Client: My target is a bacterial SiaC family regulatory phosphoprotein domain-containing protein. The site is a patch of helices and their neighboring loops.

Target sequence: MIMQQVEIEATYRSPHVIFNLEDNKFSFEGNSILVNVDEFYDPLLNWMDEYVKRKSKGEVEIVFDIEYTNLASAKRLVFFLYRLKELQDKGVAVKVYWRYYSNDSDAYEMGQDFAQMLELPIQFLQYEKLKKREIWSD

Starting minibinder, 63 residues: PKPLKDMNRKELLETIEKFLSEGIEIDDKLYAQGTPEGRIQEKEVIKGVLKRVIEIFNMLRAL

Modelled complex:
């Protein structure tokens, strides 16, 4: 079985998603206000289940840069973060970054809630006007 | 309407799904209003639901 890397272009209602298997750098960027939230997130959760099965050591970095989300999307993100917790429990070094716009206290609070809920260490990175700035510019 | 303390693991998970489902229905209706007031109420609903879910996860960890 061969896993495929993931890249999904952003829309008005769905985020830009990158799961890069070459460097193990993942990201979600944009908005998530989907009506058909299961259709978007189920393949990503299934992909992550397979990734968790195969990843036994090393590290993974993931950046969340989500400006607006509805509750249906937040539920799916919690389930995605739970898979990251499973990786951490296996001994993988999981580095989670939560980027948020400086006056968006709701985005900040959501990240804090997720960190508390899952006991995941999340590094919070505040920005002013960097929404289009590439997360992975190296 | 059993107190959360008396629920087993399965019942707690079902309660999480119930809170999320009810909250999502309310959230969708508030979003559909397309008003600033609806958006404020939507944010409060999301915060309230997440706090309740966190409480239940904490109880599950104690099991």
């Amino acid at each position: 079985m061969i896993m495929q890397q993931v890249e999904i272009e952003a829309t008005y209602r769905s985020p830009h998603v990158i799961f890069n298997l070459e460097d193990n750098k993942f990201s979600f960027e944009g908005n998530s206000i989907l009506v058909n939230v299961d259709e978007f997130y189920d393949p990503l959760l299934n992909w992550m289940d397979e990734y968790v099965k195969r990843k036994s050591k090393g590290e993974v970095e993931i950046v969340f840069d989500i400006e607006y989300t509805n509750l249906a999307s937040a539920k799916r993100l919690v389930f995605f973060l739970y898979r990251l917790k499973e990786l951490q429990d296996k001994g993988v070094a999981v580095k989670v970054y939560w980027r948020y716009y400086s006056n968006d206290s709701d985005a900040y609070e959501m990240g804090q809630d997720f960190a508390q809920m899952l006991e995941l260490p999340i590094q919070f990175l505040q920005y002013e006007k960097l929404k289009k700035r590439e997360i992975w510019s190296d | 309407p059993k107190p959360l303390k008396d629920m087993n693991r399965k019942e707690l998970l079902e309660t999480i799904e119930k809170f999320l489902s009810e909250g999502i229905e309310i959230d969708d209706k508030l979003y559909a209003q397309g008003t600033p007031e609806g958006r404020i109420q939507e944010k409060e609903v999301i915060k309230g639901v997440l706090k309740r879910v966190i409480e239940i996860f904490n109880m599950l960890r104690a099991l």

How do the two fit together?

Consultant: The binder lays two helices across the site, covering the target's nonpolar Leu71 and Met117 and pairing charged side chains with its Lys75, Asp106, Glu109 and Glu119. All the complexes here are modeled, so structures and binding outcomes alike are predictions, not measurements. Each design is compared with the baseline, the best design so far.

Client: What does Ile46 to Val do in the binder's second helix?

Consultant: It is predicted to be neutral, so the baseline stays. Isoleucine rests against the target's Asn70 and Leu71, while valine, one carbon smaller, keeps only Leu71. Other contacts rearrange too: binder Leu50 reaches Leu71, and binder Lys51 forms a salt bridge with target Asp113, which may offset the loss.

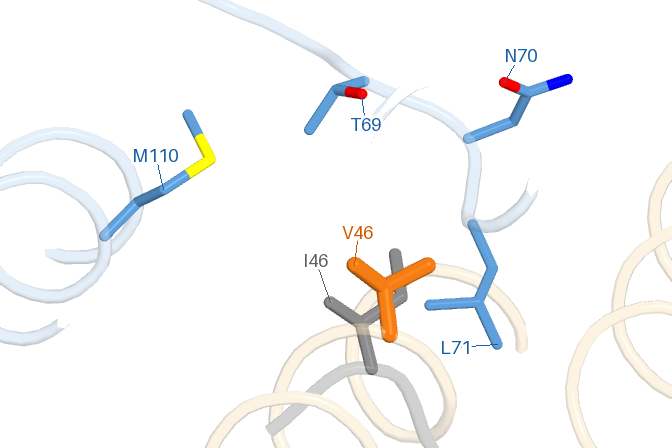
Ile46 to Val, with the old side chain in gray, the new one in orange, and target residues Thr69, Asn70, Leu71 and Met110 in blue. Only one of the repeated predictions is pictured each time, with dashes for its possible hydrogen bonds; the text counts only contacts that most of the models share.

Client: And Glu42 to Leu, a turn earlier in that helix?

Consultant: That is predicted to destabilize the complex severely. Glutamate only grazes the target's loop at Thr69 and Asn70, and with leucine the binder cannot be placed reliably. A branched, nonpolar group may be hard to accommodate beside this polar loop, though such faint contacts do not explain the size of the drop.

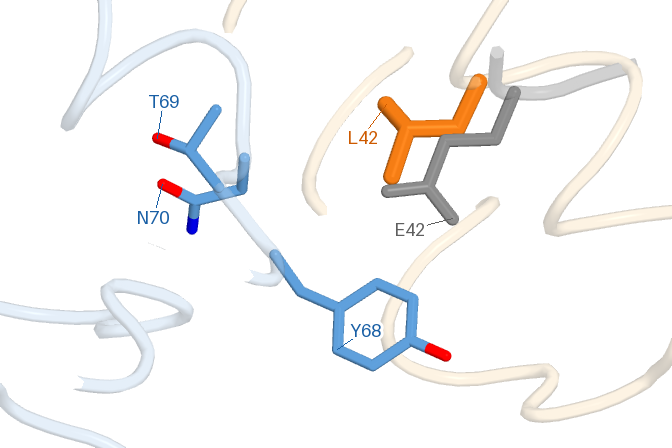
Glu42 to Leu beside target residues Tyr68, Thr69 and Asn70.

Client: What about Ile24 to Phe in the first helix?

Consultant: Predicted affinity is far lower. Isoleucine fits against the target's Leu71 and Ala72, whereas the phenylalanine design has no dependable bound arrangement. The likely reason is that a large, rigid ring does not fit the space isoleucine occupies.

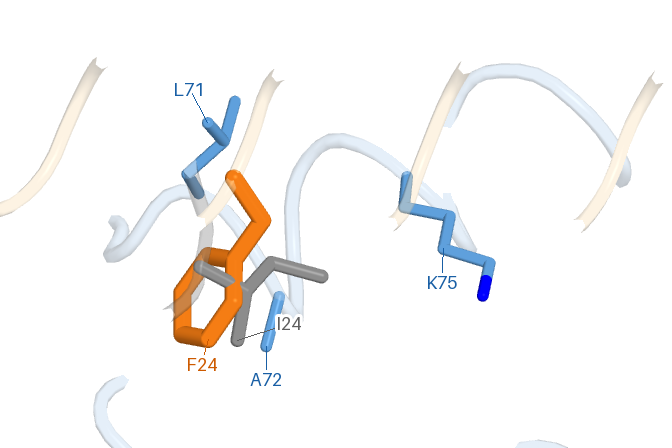
Ile24 to Phe with target residues Leu71, Ala72 and Lys75.

Client: How does Phe19 to Thr fare, also in the first helix?

Consultant: It is predicted to be beneficial, and Thr19 enters the baseline. Neither residue makes lasting contact with the target, so the contacts do not explain the gain. Swapping a bulky ring for a small polar group might change how the binder's own helices settle together.

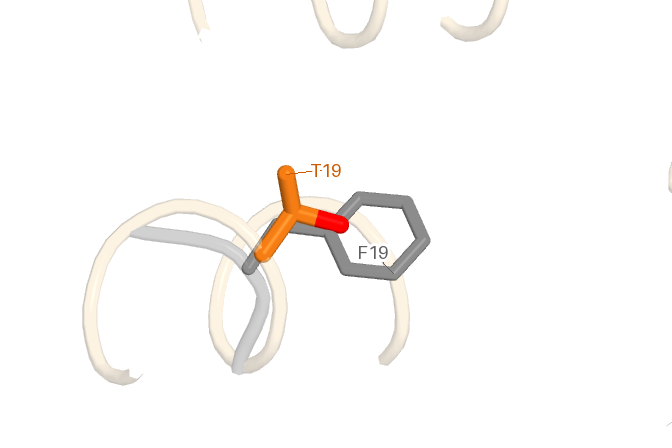
Phe19 to Thr, with no target residue close enough to be drawn.

Client: With Thr19 in place, what happens with Ile46 to Ala?

Consultant: This edit is predicted to be deleterious. Alanine loses touch with the target's Asn70 and Leu71, the binder shifts, and its Asp27 loses a hydrogen bond to the Leu71 backbone, although its Phe57 now meets target Val78. Since valine is tolerated, position 46 seems to need enough nonpolar bulk to reach Leu71.

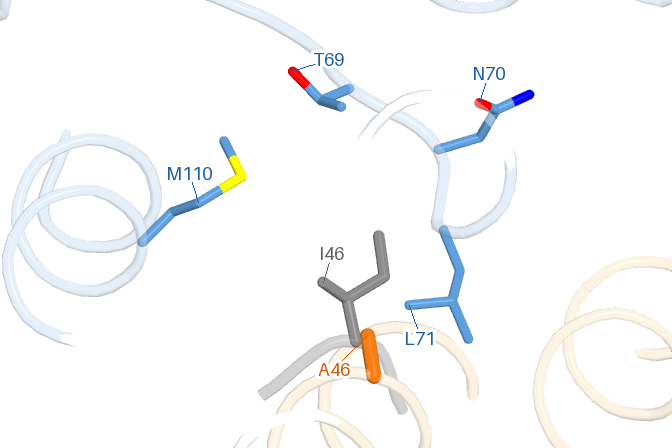
Ile46 to Ala among target residues Thr69, Asn70, Leu71 and Met110.

Client: What comes of Lys43 to His in the second helix?

Consultant: Predicted affinity is lower. Lysine forms a salt bridge with the target's Asp106, and histidine replaces it with a hydrogen bond. Histidine is shorter and mostly uncharged at neutral pH, so it is probably a poorer partner for that carboxylate.

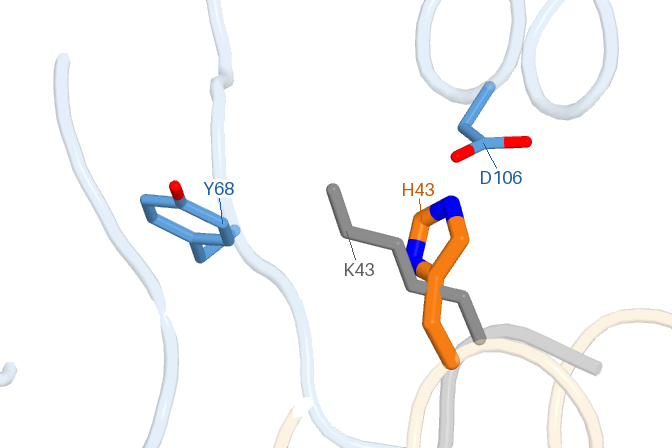
Lys43 to His near target residues Tyr68 and Asp106.

Client: Further along that helix, what about Ile54 to Tyr?

Consultant: It is predicted to be strongly deleterious. Isoleucine nestles against Asp113, Gln116 and Met117 on a target helix, but with tyrosine no trustworthy placement emerges. I would infer that the helices lie too close here to admit a long aromatic side chain.

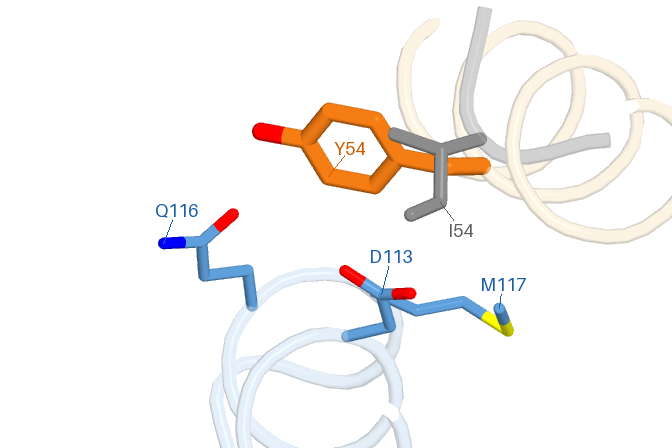
Ile54 to Tyr facing target residues Asp113, Gln116 and Met117.

Client: And Gly23 to Ile in the first helix?

Consultant: Predicted affinity falls sharply. Glycine just brushes the target's Leu71, and isoleucine leaves the binder's position uncertain. Having no side chain may be what makes glycine useful here, since added bulk could crowd Leu71 or the binder residues around it.

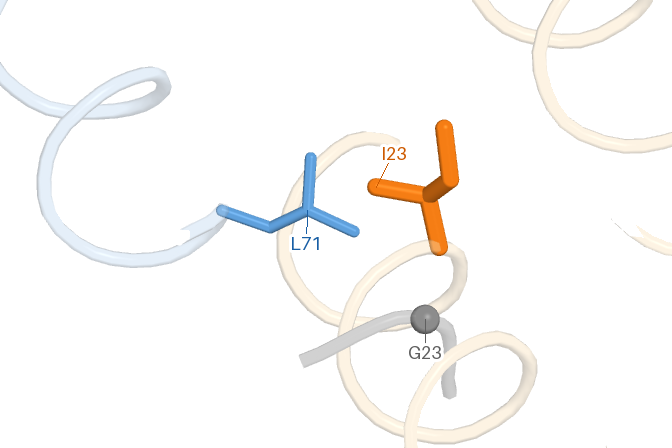
Gly23 to Ile next to target residue Leu71.

Client: What does Arg61 to Ala do, near the end of the second helix?

Consultant: It is predicted to destabilize the complex. Arginine lies along the target's Glu119, forms a salt bridge with it, and donates a hydrogen bond to the backbone of Met117. Alanine keeps none of this, which probably loosens that end of the interface.

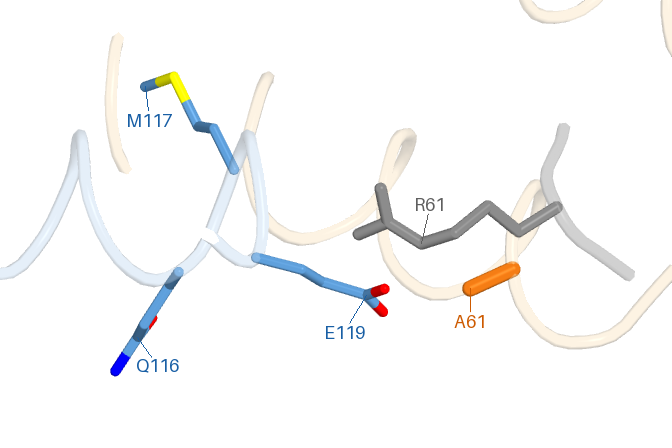
Arg61 to Ala with target residues Gln116, Met117 and Glu119.

Client: How about Glu17 to Trp in the first helix?

Consultant: That design has lower predicted affinity. Glutamate makes a salt bridge with the target's Lys75, while tryptophan finds no consistent partner on the target. Its large surface apparently cannot substitute for a complementary charge.

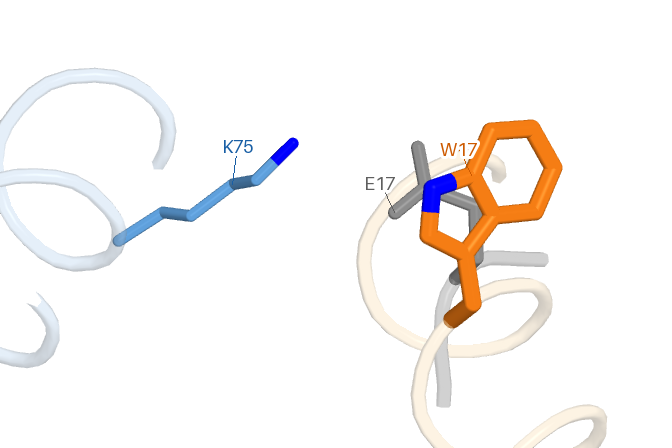
Glu17 to Trp opposite target residue Lys75.

Client: What is the result of Leu50 to Ile, in the middle of the second helix?

Consultant: The edit is predicted to be deleterious. In this baseline leucine leans on the target's Met117. Isoleucine contacts Ala74 and Phe114 instead, and binder Phe57 picks up target Val78. The two side chains are the same size, so shape is the likely issue: branching closer to the backbone may redirect the packing, and new contacts need not mean a better fit.

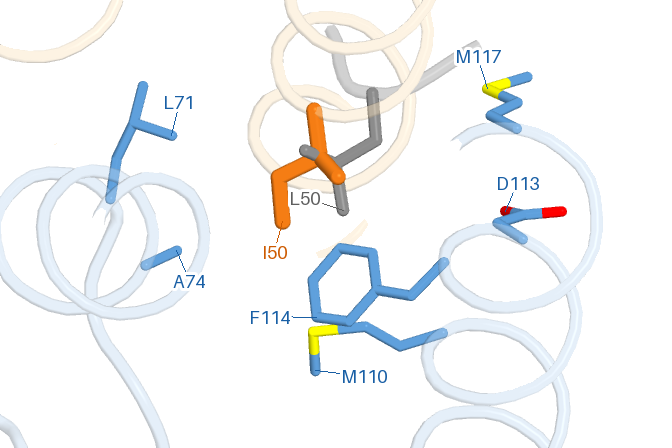
Leu50 to Ile amid target residues including Ala74, Phe114 and Met117.

Client: What happens with Glu42 to Gly?

Consultant: It is predicted to stabilize the complex, so the baseline now carries Thr19 and Gly42. Glutamate only skims the target's Asn70, and glycine makes no persistent contact, so no new interaction accounts for the gain. Taken with the leucine result, this suggests that the position is best left uncrowded beside the target's loop.

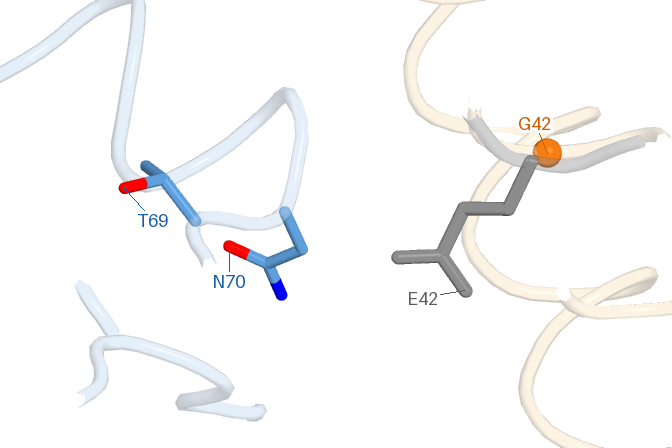
Glu42 to Gly beside target residues Thr69 and Asn70.

Client: And Asp27 to Leu in the first helix?

Consultant: Predicted affinity is lower than the baseline's. Both side chains touch the target's Leu71, but only aspartate hydrogen bonds to its backbone. Binder Leu13, Ile16 and Glu17 gain packing against target Tyr82, Phe79 and Lys75 respectively, while binder Tyr31 loses target Tyr68. The extra packing apparently cannot make up for a directional bond that may hold the helix in register.

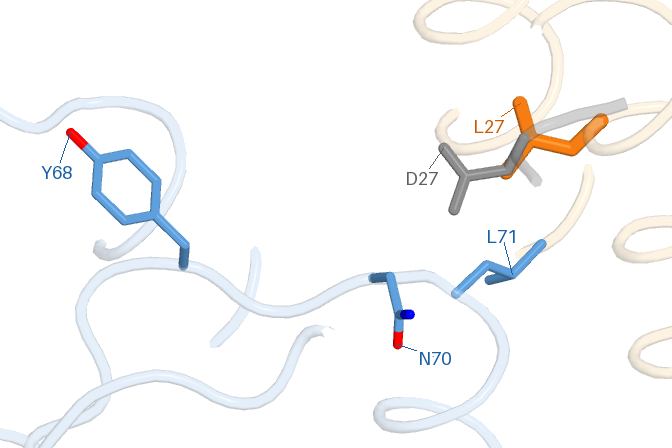
Asp27 to Leu with target residues Tyr68, Asn70 and Leu71.

Client: What about Leu20 to Phe in the same helix?

Consultant: Predicted affinity is higher, and Phe20 joins Thr19 and Gly42 in the baseline. Leucine lies against the target's Lys75. Phenylalanine keeps that contact and extends to Leu71, while binder Leu50 gains contact with target Phe114. There seems to be room here for a flat ring to span the lysine's hydrocarbon stem and the nearby leucine.

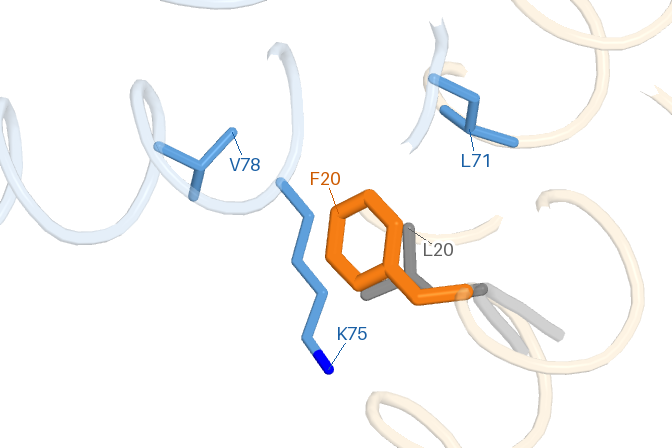
Leu20 to Phe facing target residues Leu71, Lys75 and Val78.

Client: How does Arg39 to Leu do, early in the second helix?

Consultant: Predicted affinity is essentially unchanged, and the baseline keeps arginine. Either side chain makes only glancing contact with the target's Tyr68, so the charge at this peripheral position probably contributes little.

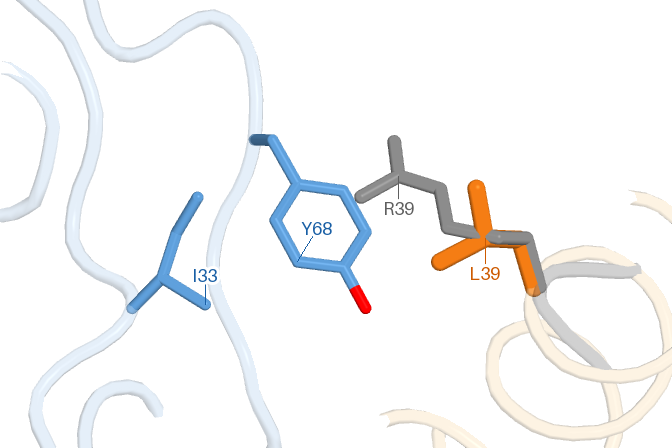
Arg39 to Leu near target residues Ile33 and Tyr68.

Client: And Pro1 to Met, in the binder's opening loop?

Consultant: It is predicted to be neutral, so proline stays. Neither residue engages the target in a sustained way, as one would expect of a chain end away from the interface.

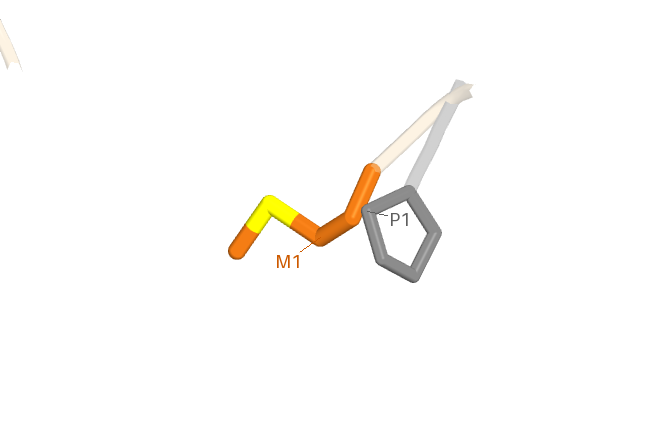
Pro1 to Met, with no target residue near enough to be shown.

Client: Which design is best overall?

Consultant: The one combining Phe19 to Thr, Glu42 to Gly and Leu20 to Phe. Its predicted affinity is far higher than the starting design's, and its interface is modeled with confidence.

Its sequence is: PKPLKDMNRKELLETIEKTFSEGIEIDDKLYAQGTPEGRIQGKEVIKGVLKRVIEIFNMLRAL

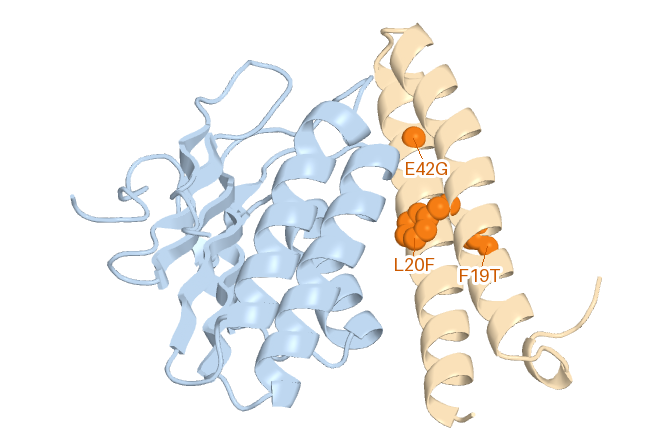
The whole final complex, with the target in pale blue, the binder in pale orange, and the side chains that differ from the start as orange spheres.

Client: So what does this target want from a binder?

Consultant: The predictions favor closely fitted nonpolar side chains around the target's Leu71 and Met117. Binder Phe20, Ile24, Ile46 and Val49 surround Leu71, while Leu50, Val53, Ile54 and Phe57 cover Met117. Shape matters at the positions edited: a ring suits 20, isoleucine or valine serves at 46 where alanine falls short, and leucine is preferred to isoleucine at 50.

Around that core, they favor matched polar partners. Binder Glu17 pairs with target Lys75, Lys43 with Asp106, and Arg61 with Glu119, while Asp27 hydrogen bonds to the Leu71 backbone. Binder Lys47 and Lys51 also meet the acidic stretch of target Asp106, Glu109 and Asp113, though no edit tests them.

They also favor glycine at binder positions 23 and 42, and threonine over phenylalanine at 19, even though these make little or no target contact. They argue against trading away the salt bridges or the backbone hydrogen bonds, and most strongly against aromatic rings at 24 and 54 or branched nonpolar bulk at 23 and 42.